# Side-chain swaps in a nanobody against a bacterial dehydratase

A largely helical protein surface that mixes charged and nonpolar side chains poses a chemical problem. A binder gains by shielding the nonpolar groups from water, but any polar group it buries in doing so needs a new partner. The target here, a putative bacterial pterin-4-alpha-carbinolamine dehydratase, presents such a surface, and the binder is a nanobody (VHH).

Target sequence: MKTPLLSSEELTASLATLNGWAVEGKEIVKTFKFAAYLAGIDFVSKLGHAAEAMNHHPDLIVGWRKVTVKLSTHSAGGLTELDLTLAREAEKIASA

Starting binder: EVQLVESGGGLVQAGGSLRLSCVASGITLSTNTLAWYRQPPGNERDWVATIYDGTTLYADSVKGRFTVSRDNAKNTLYLQMNSLEPEDTATYYCWDVRARIWGQGTLVTVSS

Predicted starting complex, target first:
Amino acid sequence: MKTPLLSSEELTASLATLNGWAVEGKEIVKTFKFAAYLAGIDFVSKLGHAAEAMNHHPDLIVGWRKVTVKLSTHSAGGLTELDLTLAREAEKIASA
Amino acid sequence: EVQLVESGGGLVQAGGSLRLSCVASGITLSTNTLAWYRQPPGNERDWVATIYDGTTLYADSVKGRFTVSRDNAKNTLYLQMNSLEPEDTATYYCWDVRARIWGQGTLVTVSS
């Protein structure tokens, strides 16, 4: 077992710096909004490449000029540093 | 026909540095999403670092100490490892996301 679950303290501290992410059960979730539909598609494409390279995959729900990102580490039964790494990358991609 | 070959591993004392190389043949790395993984003795492979579209990502355990980069002219991916710790001891692999190919690995041993 290489990637441990985040403690409640670690999660709370990390989410304090990640505006707009909500804890929903064993997942963290955020919906990103975009000025154009293709900006959302581009966001999904970029995040997908990072996810595949990490072998850690969010659920992505693409709507009209918005994308909902759901992150969890199913093999660990909760949230790990990998979920936070992709959440931070999603923020970076969305703000670029 | 398509290969990734890692090199640059070896024995190094804690606090030291190593630079790993991953040379590709049969494919061009310049447009690919590329990653470094490592497999500590007796453990599964863990993600270390990724480079894609001008962006780099790092596992928390190596952030600030390791730097991934790419030289497109040499079709080579690099991992600069500084401030090495015994916990960094592992076989290091490069991974090409699109081609879905691993290299053979290069062993890094960090002694205290």

Residues are numbered sequentially along each chain, not by an antibody scheme, and CDR1 to CDR3 are the binder's variable loops. All structures and binding outcomes are computed rather than measured. Each variant is made from, and compared with, the best design so far, called the parent sequence. The first parent is the starting binder, which has no reliably predicted position on the target.

1. A first look at p.Thr33Ile in CDR1 with p.Val97Leu in CDR3 suggests that the pair hurts predicted binding. One swap trades a hydroxyl for hydrocarbon, and the other lengthens a nonpolar side chain. Neither parent nor variant docks convincingly, so the comparison is tentative and no contact explains it. The parent stays.

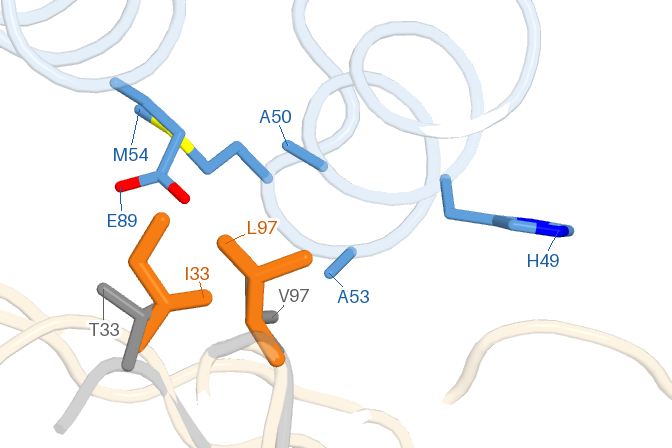
The p.Val97Leu and p.Thr33Ile swaps, superposed near target His49, Ala53 and Met54, with old side chains gray, new ones orange and target residues blue. The close-ups each come from a single predicted structure, whose polar contacts are dashed; the text goes by what most predictions agree on, which may be fewer bonds.

2. With p.Thr33Ile and the CDR2 swap p.Leu57Thr, predicted affinity probably sinks below that of the parent sequence. In effect, a hydroxyl leaves one loop and appears in another. The placement remains uncertain, neither swap can be judged alone, and both are dropped.

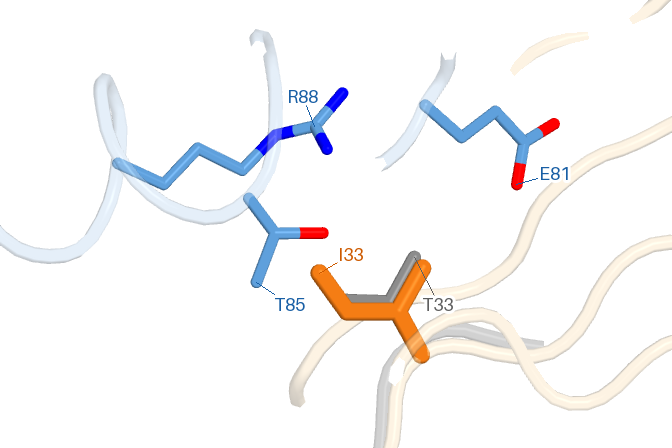
The p.Thr33Ile swap, superposed near target Glu81, Thr85 and Arg88.

3. Within the binder's CDR2, p.Thr55Ile decreases the expected affinity for the target. Isoleucine keeps threonine's branch at the beta carbon but is wholly nonpolar. Added hydrophobicity in this shape does not settle the binder on a site, so the result is again tentative, and Thr55 stays.

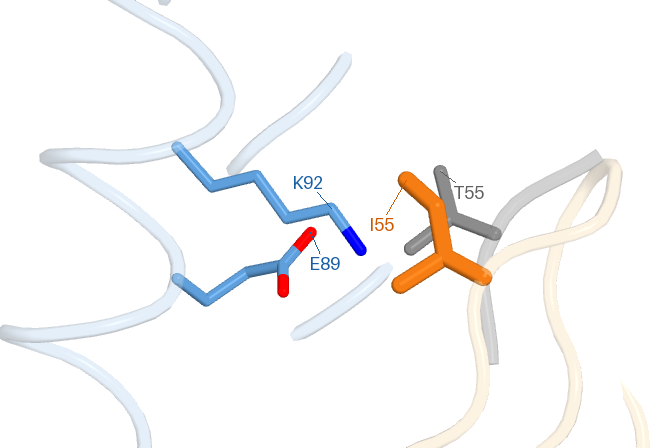
The p.Thr55Ile swap beside target Glu89 and Lys92.

4. Set against the parent sequence, p.Val97Phe is predicted to bind worse. An aromatic ring gives CDR3 more surface to bury, but there is no dependable model of the complex to show where it goes. The swap is discarded.

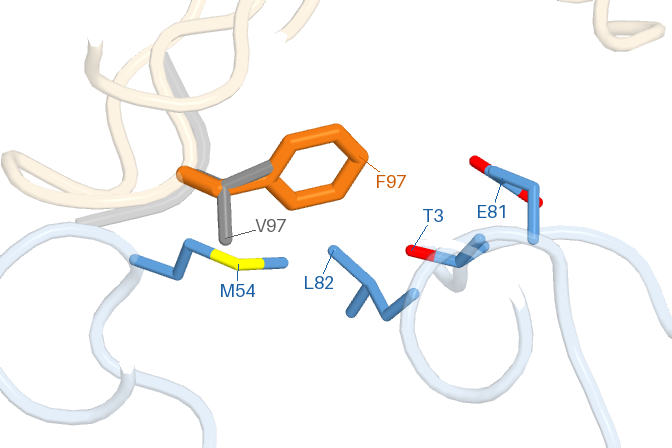
The p.Val97Phe swap, superposed near target Met54, Glu81 and Leu82.

5. Modeled together, p.Leu57Arg and p.Val97Asp appear to impair binding. Two nonpolar binder residues become charged, and charges are costly to bury without partners. With the docking still unresolved, that explanation is only a possibility. The starting binder remains the parent.

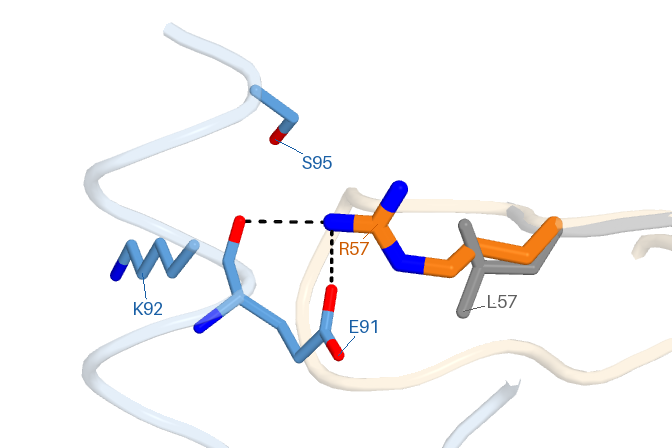
The p.Leu57Arg swap, superposed near target Glu91, Lys92 and Ser95.

6. The p.Thr55Phe variant is predicted to be a far stronger binder than the parent sequence. The complex now takes a definite shape, with binder Phe55 lying against target Lys46, Lys92, Ile93 and Ala96. Lysine is charged only at its tip, so its hydrocarbon stem can join isoleucine and alanine in a nonpolar patch. Since Ile55 gave no such gain, the reach and flat face of the ring probably matter more than hydrophobicity alone. This variant becomes the parent.

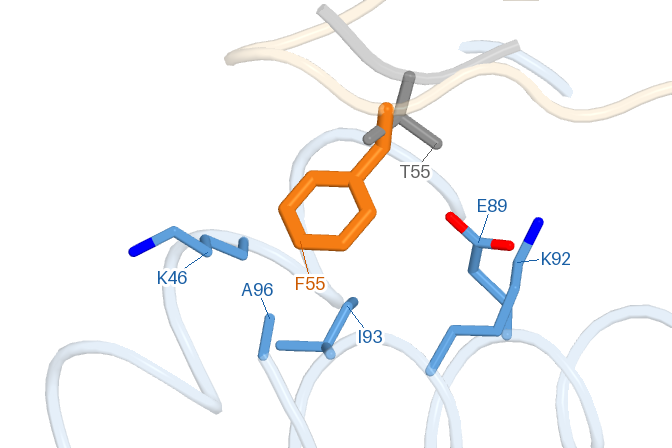
The p.Thr55Phe swap with target Lys46, Glu89, Lys92, Ile93 and Ala96.

7. On first inspection, p.Thr33Ile with p.Phe55Thr seems to hurt predicted binding severely. In the parent, binder Thr33 rests against target His49 and forms a hydrogen bond to it, which an isoleucine side chain cannot do. The second swap removes the ring just gained, and the model loses its defined placement. That reversal could suffice, so the share of Ile33 is unknown. Neither swap is kept.

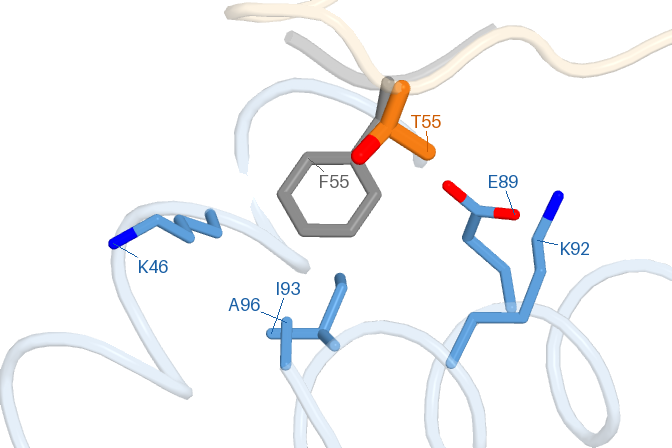
The p.Phe55Thr swap, superposed near target Lys46, Lys92, Ile93 and Ala96.

8. For p.Leu57Asp with the CDR3 swap p.Arg100Val, computed affinity probably falls far below the parent's. Binder Leu57 had touched target Thr85 and Glu89, while binder Arg100 made a salt bridge with target Glu52. The variant no longer docks reliably. Aspartate would bring a negative charge near Glu89, and valine cannot pair with Glu52. Either could be responsible, and the parent stands.

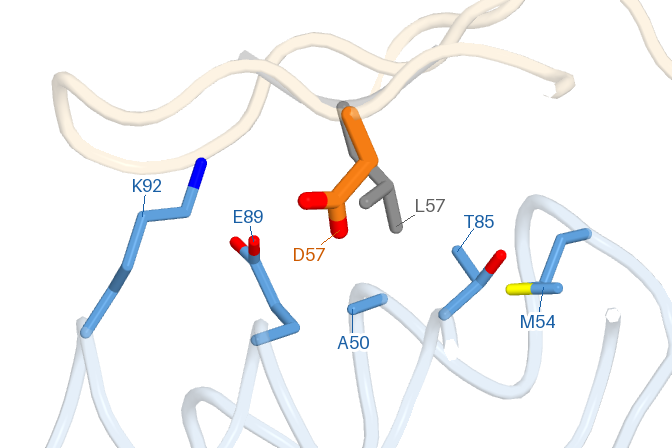
The p.Leu57Asp swap, superposed near target Met54, Thr85 and Glu89.

9. Within CDR2, p.Thr50Ile and p.Tyr52Gly together sharply decrease predicted affinity. Binder Tyr52 had contacted target Lys46, His49, Ala50, Glu89 and Ile93, with a hydrogen bond to Glu89, whereas glycine makes no lasting contact. Binder Ile50 keeps threonine's contact with target Ala53 and adds Met54. Nearby, binder Asp53 loses its salt bridge to target Lys46, and binder Phe55 leaves Lys46 and Ile93 while gaining target Ala50. The missing tyrosine is the likelier cause, although the swaps are not separated. Both are dropped.

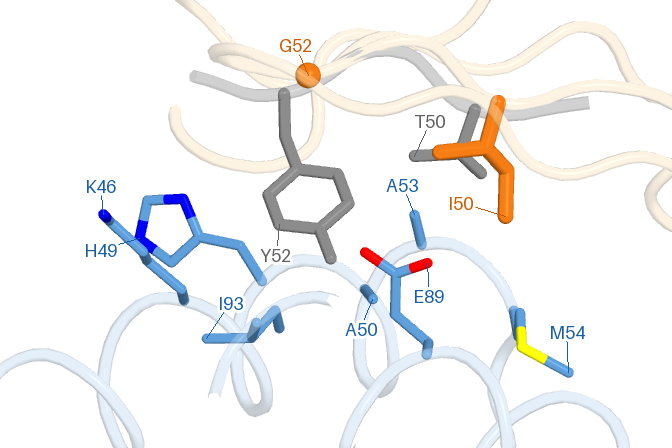
The p.Tyr52Gly and p.Thr50Ile swaps with target Lys46, His49, Ala53, Met54, Glu89 and Ile93.

10. Compared with the parent sequence, p.Leu57Ile comes out worse in predicted binding. The new side chain still touches target Glu89 but exchanges Thr85 for Ala50, and neighboring binder Thr56 loses its backbone hydrogen bond to target Lys92. Leucine and isoleucine are isomers, so shape is the likely issue: branching closer to the main chain may shift this part of the loop. Leu57 is retained.

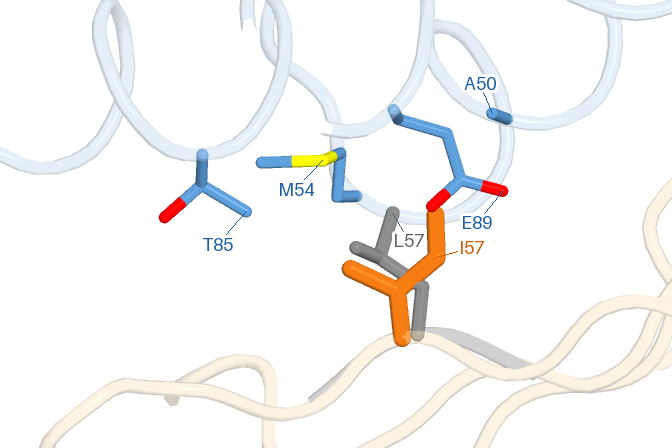
The p.Leu57Ile swap with target Ala50, Met54, Thr85 and Glu89.

11. The model of p.Thr56Ile in CDR2 with p.Arg100His points to impaired binding. The backbone hydrogen bond from binder position 56 to target Lys92 gives way to a glancing contact, and the salt bridge from position 100 to target Glu52 does likewise. Histidine is shorter than arginine and mostly neutral at physiological pH, which plausibly explains the second loss. The cost cannot be divided between the swaps, and neither is kept.

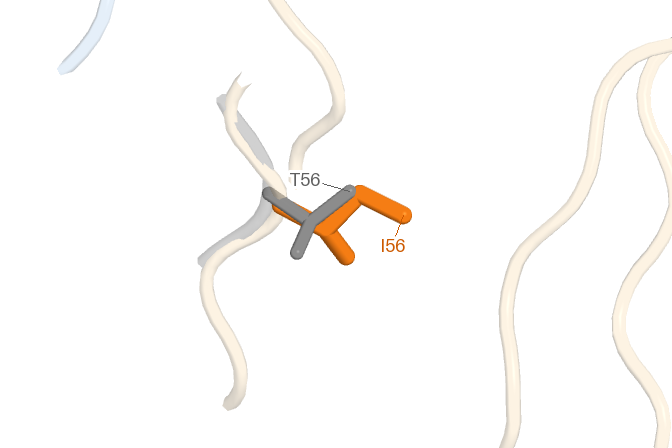
The p.Thr56Ile swap, with no target residue near enough to be drawn.

12. The variant carrying p.Thr50Val and p.Gly54Glu, both in CDR2, is expected to be a stronger binder than the parent sequence. Valine replaces threonine's hydroxyl with a methyl group and keeps the contact with target Ala53, a sensible match for a nonpolar neighbor. Binder Glu54 just grazes target Ala96, where glycine had no steady contact, and binder Leu57 loses touch with target Thr85. These small changes do not clearly explain the gain, and neither swap can take the credit alone. Both pass into the new parent.

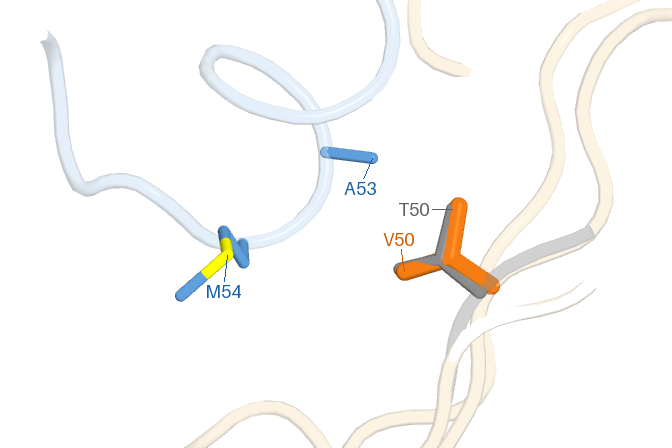
The p.Thr50Val swap beside target Ala53 and Met54.

13. An initial look at p.Ala35Ile, at the end of CDR1, suggests great harm to predicted binding. Binder Ala35 only brushes target Ala53, yet with isoleucine the complex loses its defined arrangement. A light contact need not mean spare room: the larger side chain may crowd the target or neighboring binder residues. Ala35 stays.

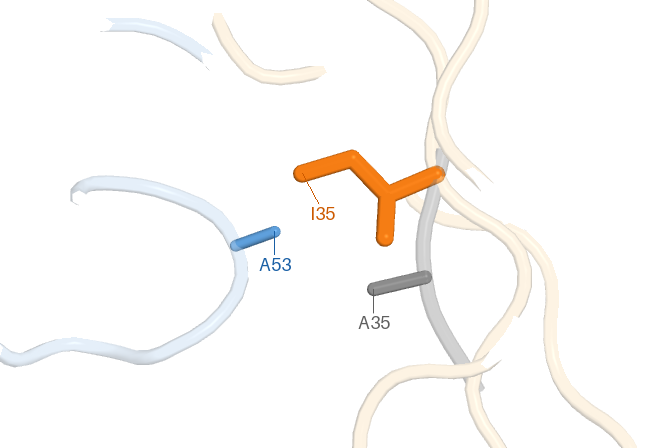
The p.Ala35Ile swap beside target Ala53.

14. With p.Tyr52Phe and p.Leu57Tyr, modeled affinity probably drops well below that of the parent sequence. Phenylalanine retains the ring of binder Tyr52 but lacks the hydroxyl that bonds to target Glu89. Tyrosine at 57 adds bulk where leucine met that same glutamate. No trustworthy placement survives. A lost hydrogen bond, crowding or both may be the cause, and the pair is discarded.

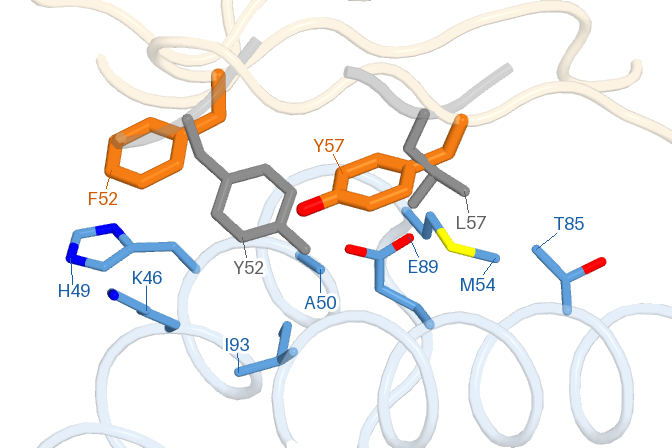
The p.Tyr52Phe and p.Leu57Tyr swaps with target Lys46, His49, Thr85, Glu89 and Ile93.

15. Together, p.Phe55Trp and p.Leu57His greatly decrease the binder's predicted affinity. In the current parent, Phe55 covers target Lys92, Ile93 and Ala96, and Leu57 meets target Glu89. The variant has no settled position. Tryptophan may be too large for the patch, but the polar histidine ring could equally be at fault. The parent is unchanged.

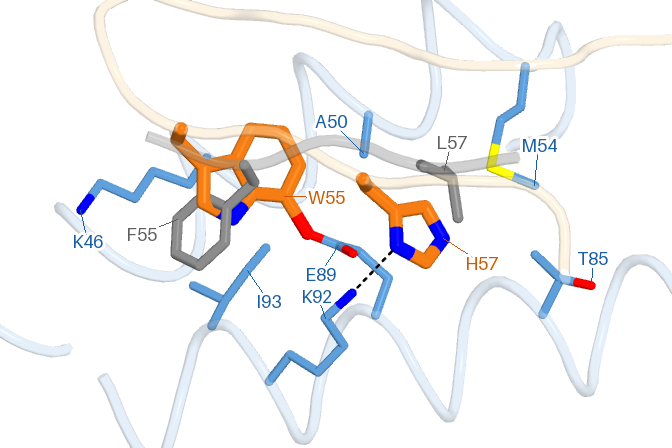
The p.Phe55Trp and p.Leu57His swaps with target Thr85, Glu89, Lys92 and Ile93.

16. Relative to the parent sequence, p.Ala35Trp is computed to bind far worse. The largest side chain replaces a methyl group at the edge of target Ala53, and the docking becomes uncertain. Both branched and aromatic enlargements give this result, which supports the inference that binder position 35 has little room. Alanine is retained.

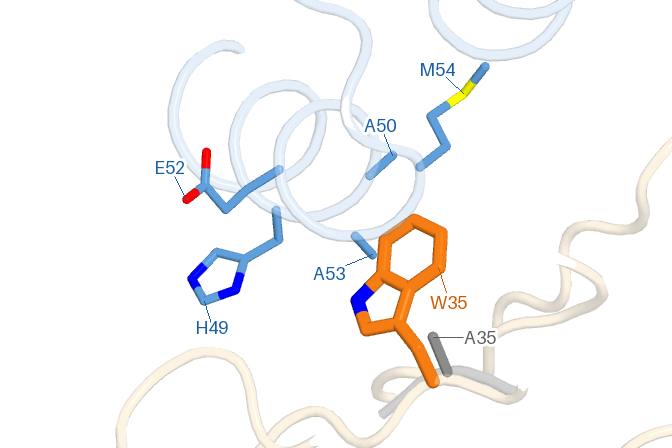
The p.Ala35Trp swap, superposed near target His49, Glu52, Ala53 and Met54.

17. When p.Phe55Thr is modeled with p.Arg100Glu, binding appears to be severely impaired. The binder gives up the ring over target Lys92, Ile93 and Ala96, and the charge facing target Glu52 turns negative. No reliable arrangement remains. Lost nonpolar contact and charge repulsion are both plausible causes, and neither swap goes forward.

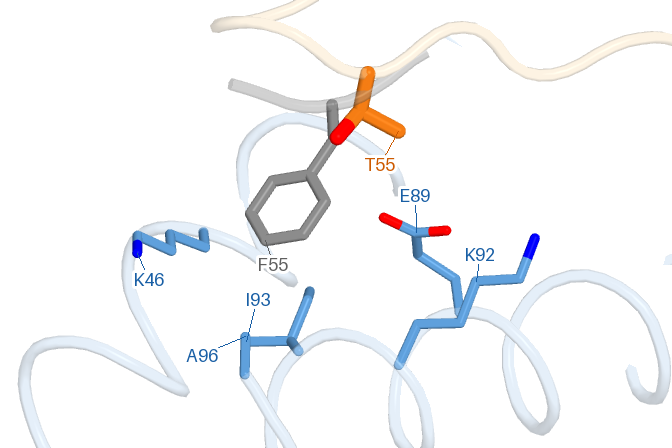
The p.Phe55Thr swap with target Lys46, Lys92, Ile93 and Ala96.

18. The p.Thr33Asn variant is predicted to be a much weaker binder than the parent sequence. Binder Thr33 both touches target His49 and hydrogen bonds to it, whereas with asparagine the binder finds no consistent position. Asparagine can also form hydrogen bonds, so polarity alone seems insufficient. Threonine's compact shape and the placement of its hydroxyl probably both count, and Thr33 stays.

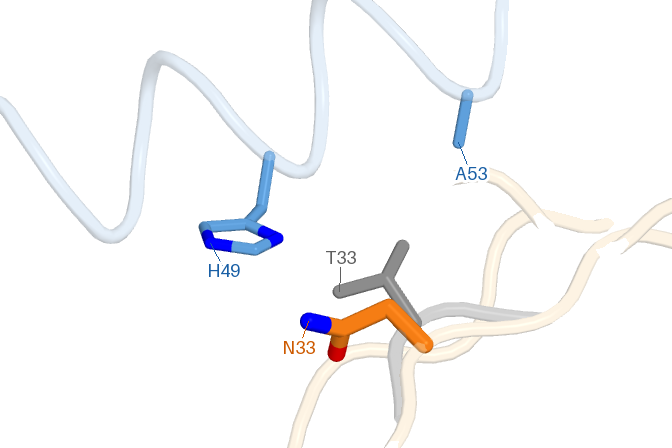
The p.Thr33Asn swap, superposed near target His49 and Ala53.

The best design overall is variant 12, which carries p.Thr50Val, p.Gly54Glu and p.Thr55Phe. It is predicted to bind far better than the starting binder, through a confidently modeled interface.

Final binder: EVQLVESGGGLVQAGGSLRLSCVASGITLSTNTLAWYRQPPGNERDWVAVIYDEFTLYADSVKGRFTVSRDNAKNTLYLQMNSLEPEDTATYYCWDVRARIWGQGTLVTVSS

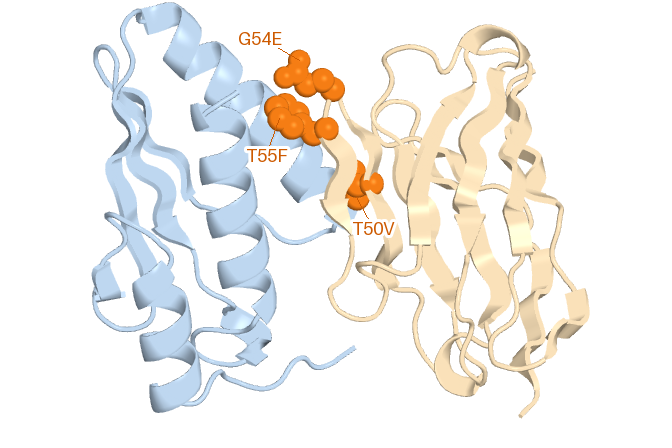
The whole final complex, with the target pale blue, the binder pale orange and the side chains that differ from the start as orange spheres.

For this target, the predictions favor an interface centered on two aromatic residues in the binder's CDR2. Phe55, the only swap to bring a gain by itself, covers target Lys92, Ile93 and Ala96. Tyr52 lies among target Lys46, His49, Ala50 and Ile93 and offers its hydroxyl to Glu89. Around them, the models favor leucine at binder position 57 against Glu89, and compact nonpolar residues near target Ala53: binder Ala35, Val50 and Val97. Val50 and the peripheral Glu54 are supported only as a pair.

The favored polar partners are binder Thr33 for target His49, binder Asp53 for target Lys46, binder Arg100 for target Glu52, and the backbone of binder Thr56 for target Lys92. The binder's framework also contributes, with Tyr37 hydrogen bonding to the backbone of target Ala53 and Trp47 resting on target Met54 and Thr85. Binder Asp60 sits near the like-charged target Glu81, a possible liability that remains untested.

The predictions argue against enlarging binder position 35, placing threonine or isoleucine at 55, isoleucine at 57, or asparagine at 33. On the weaker evidence of paired swaps, they also discourage removing the ring or hydroxyl of Tyr52, giving up the positive charge at 100, and setting acidic side chains against the target's glutamates.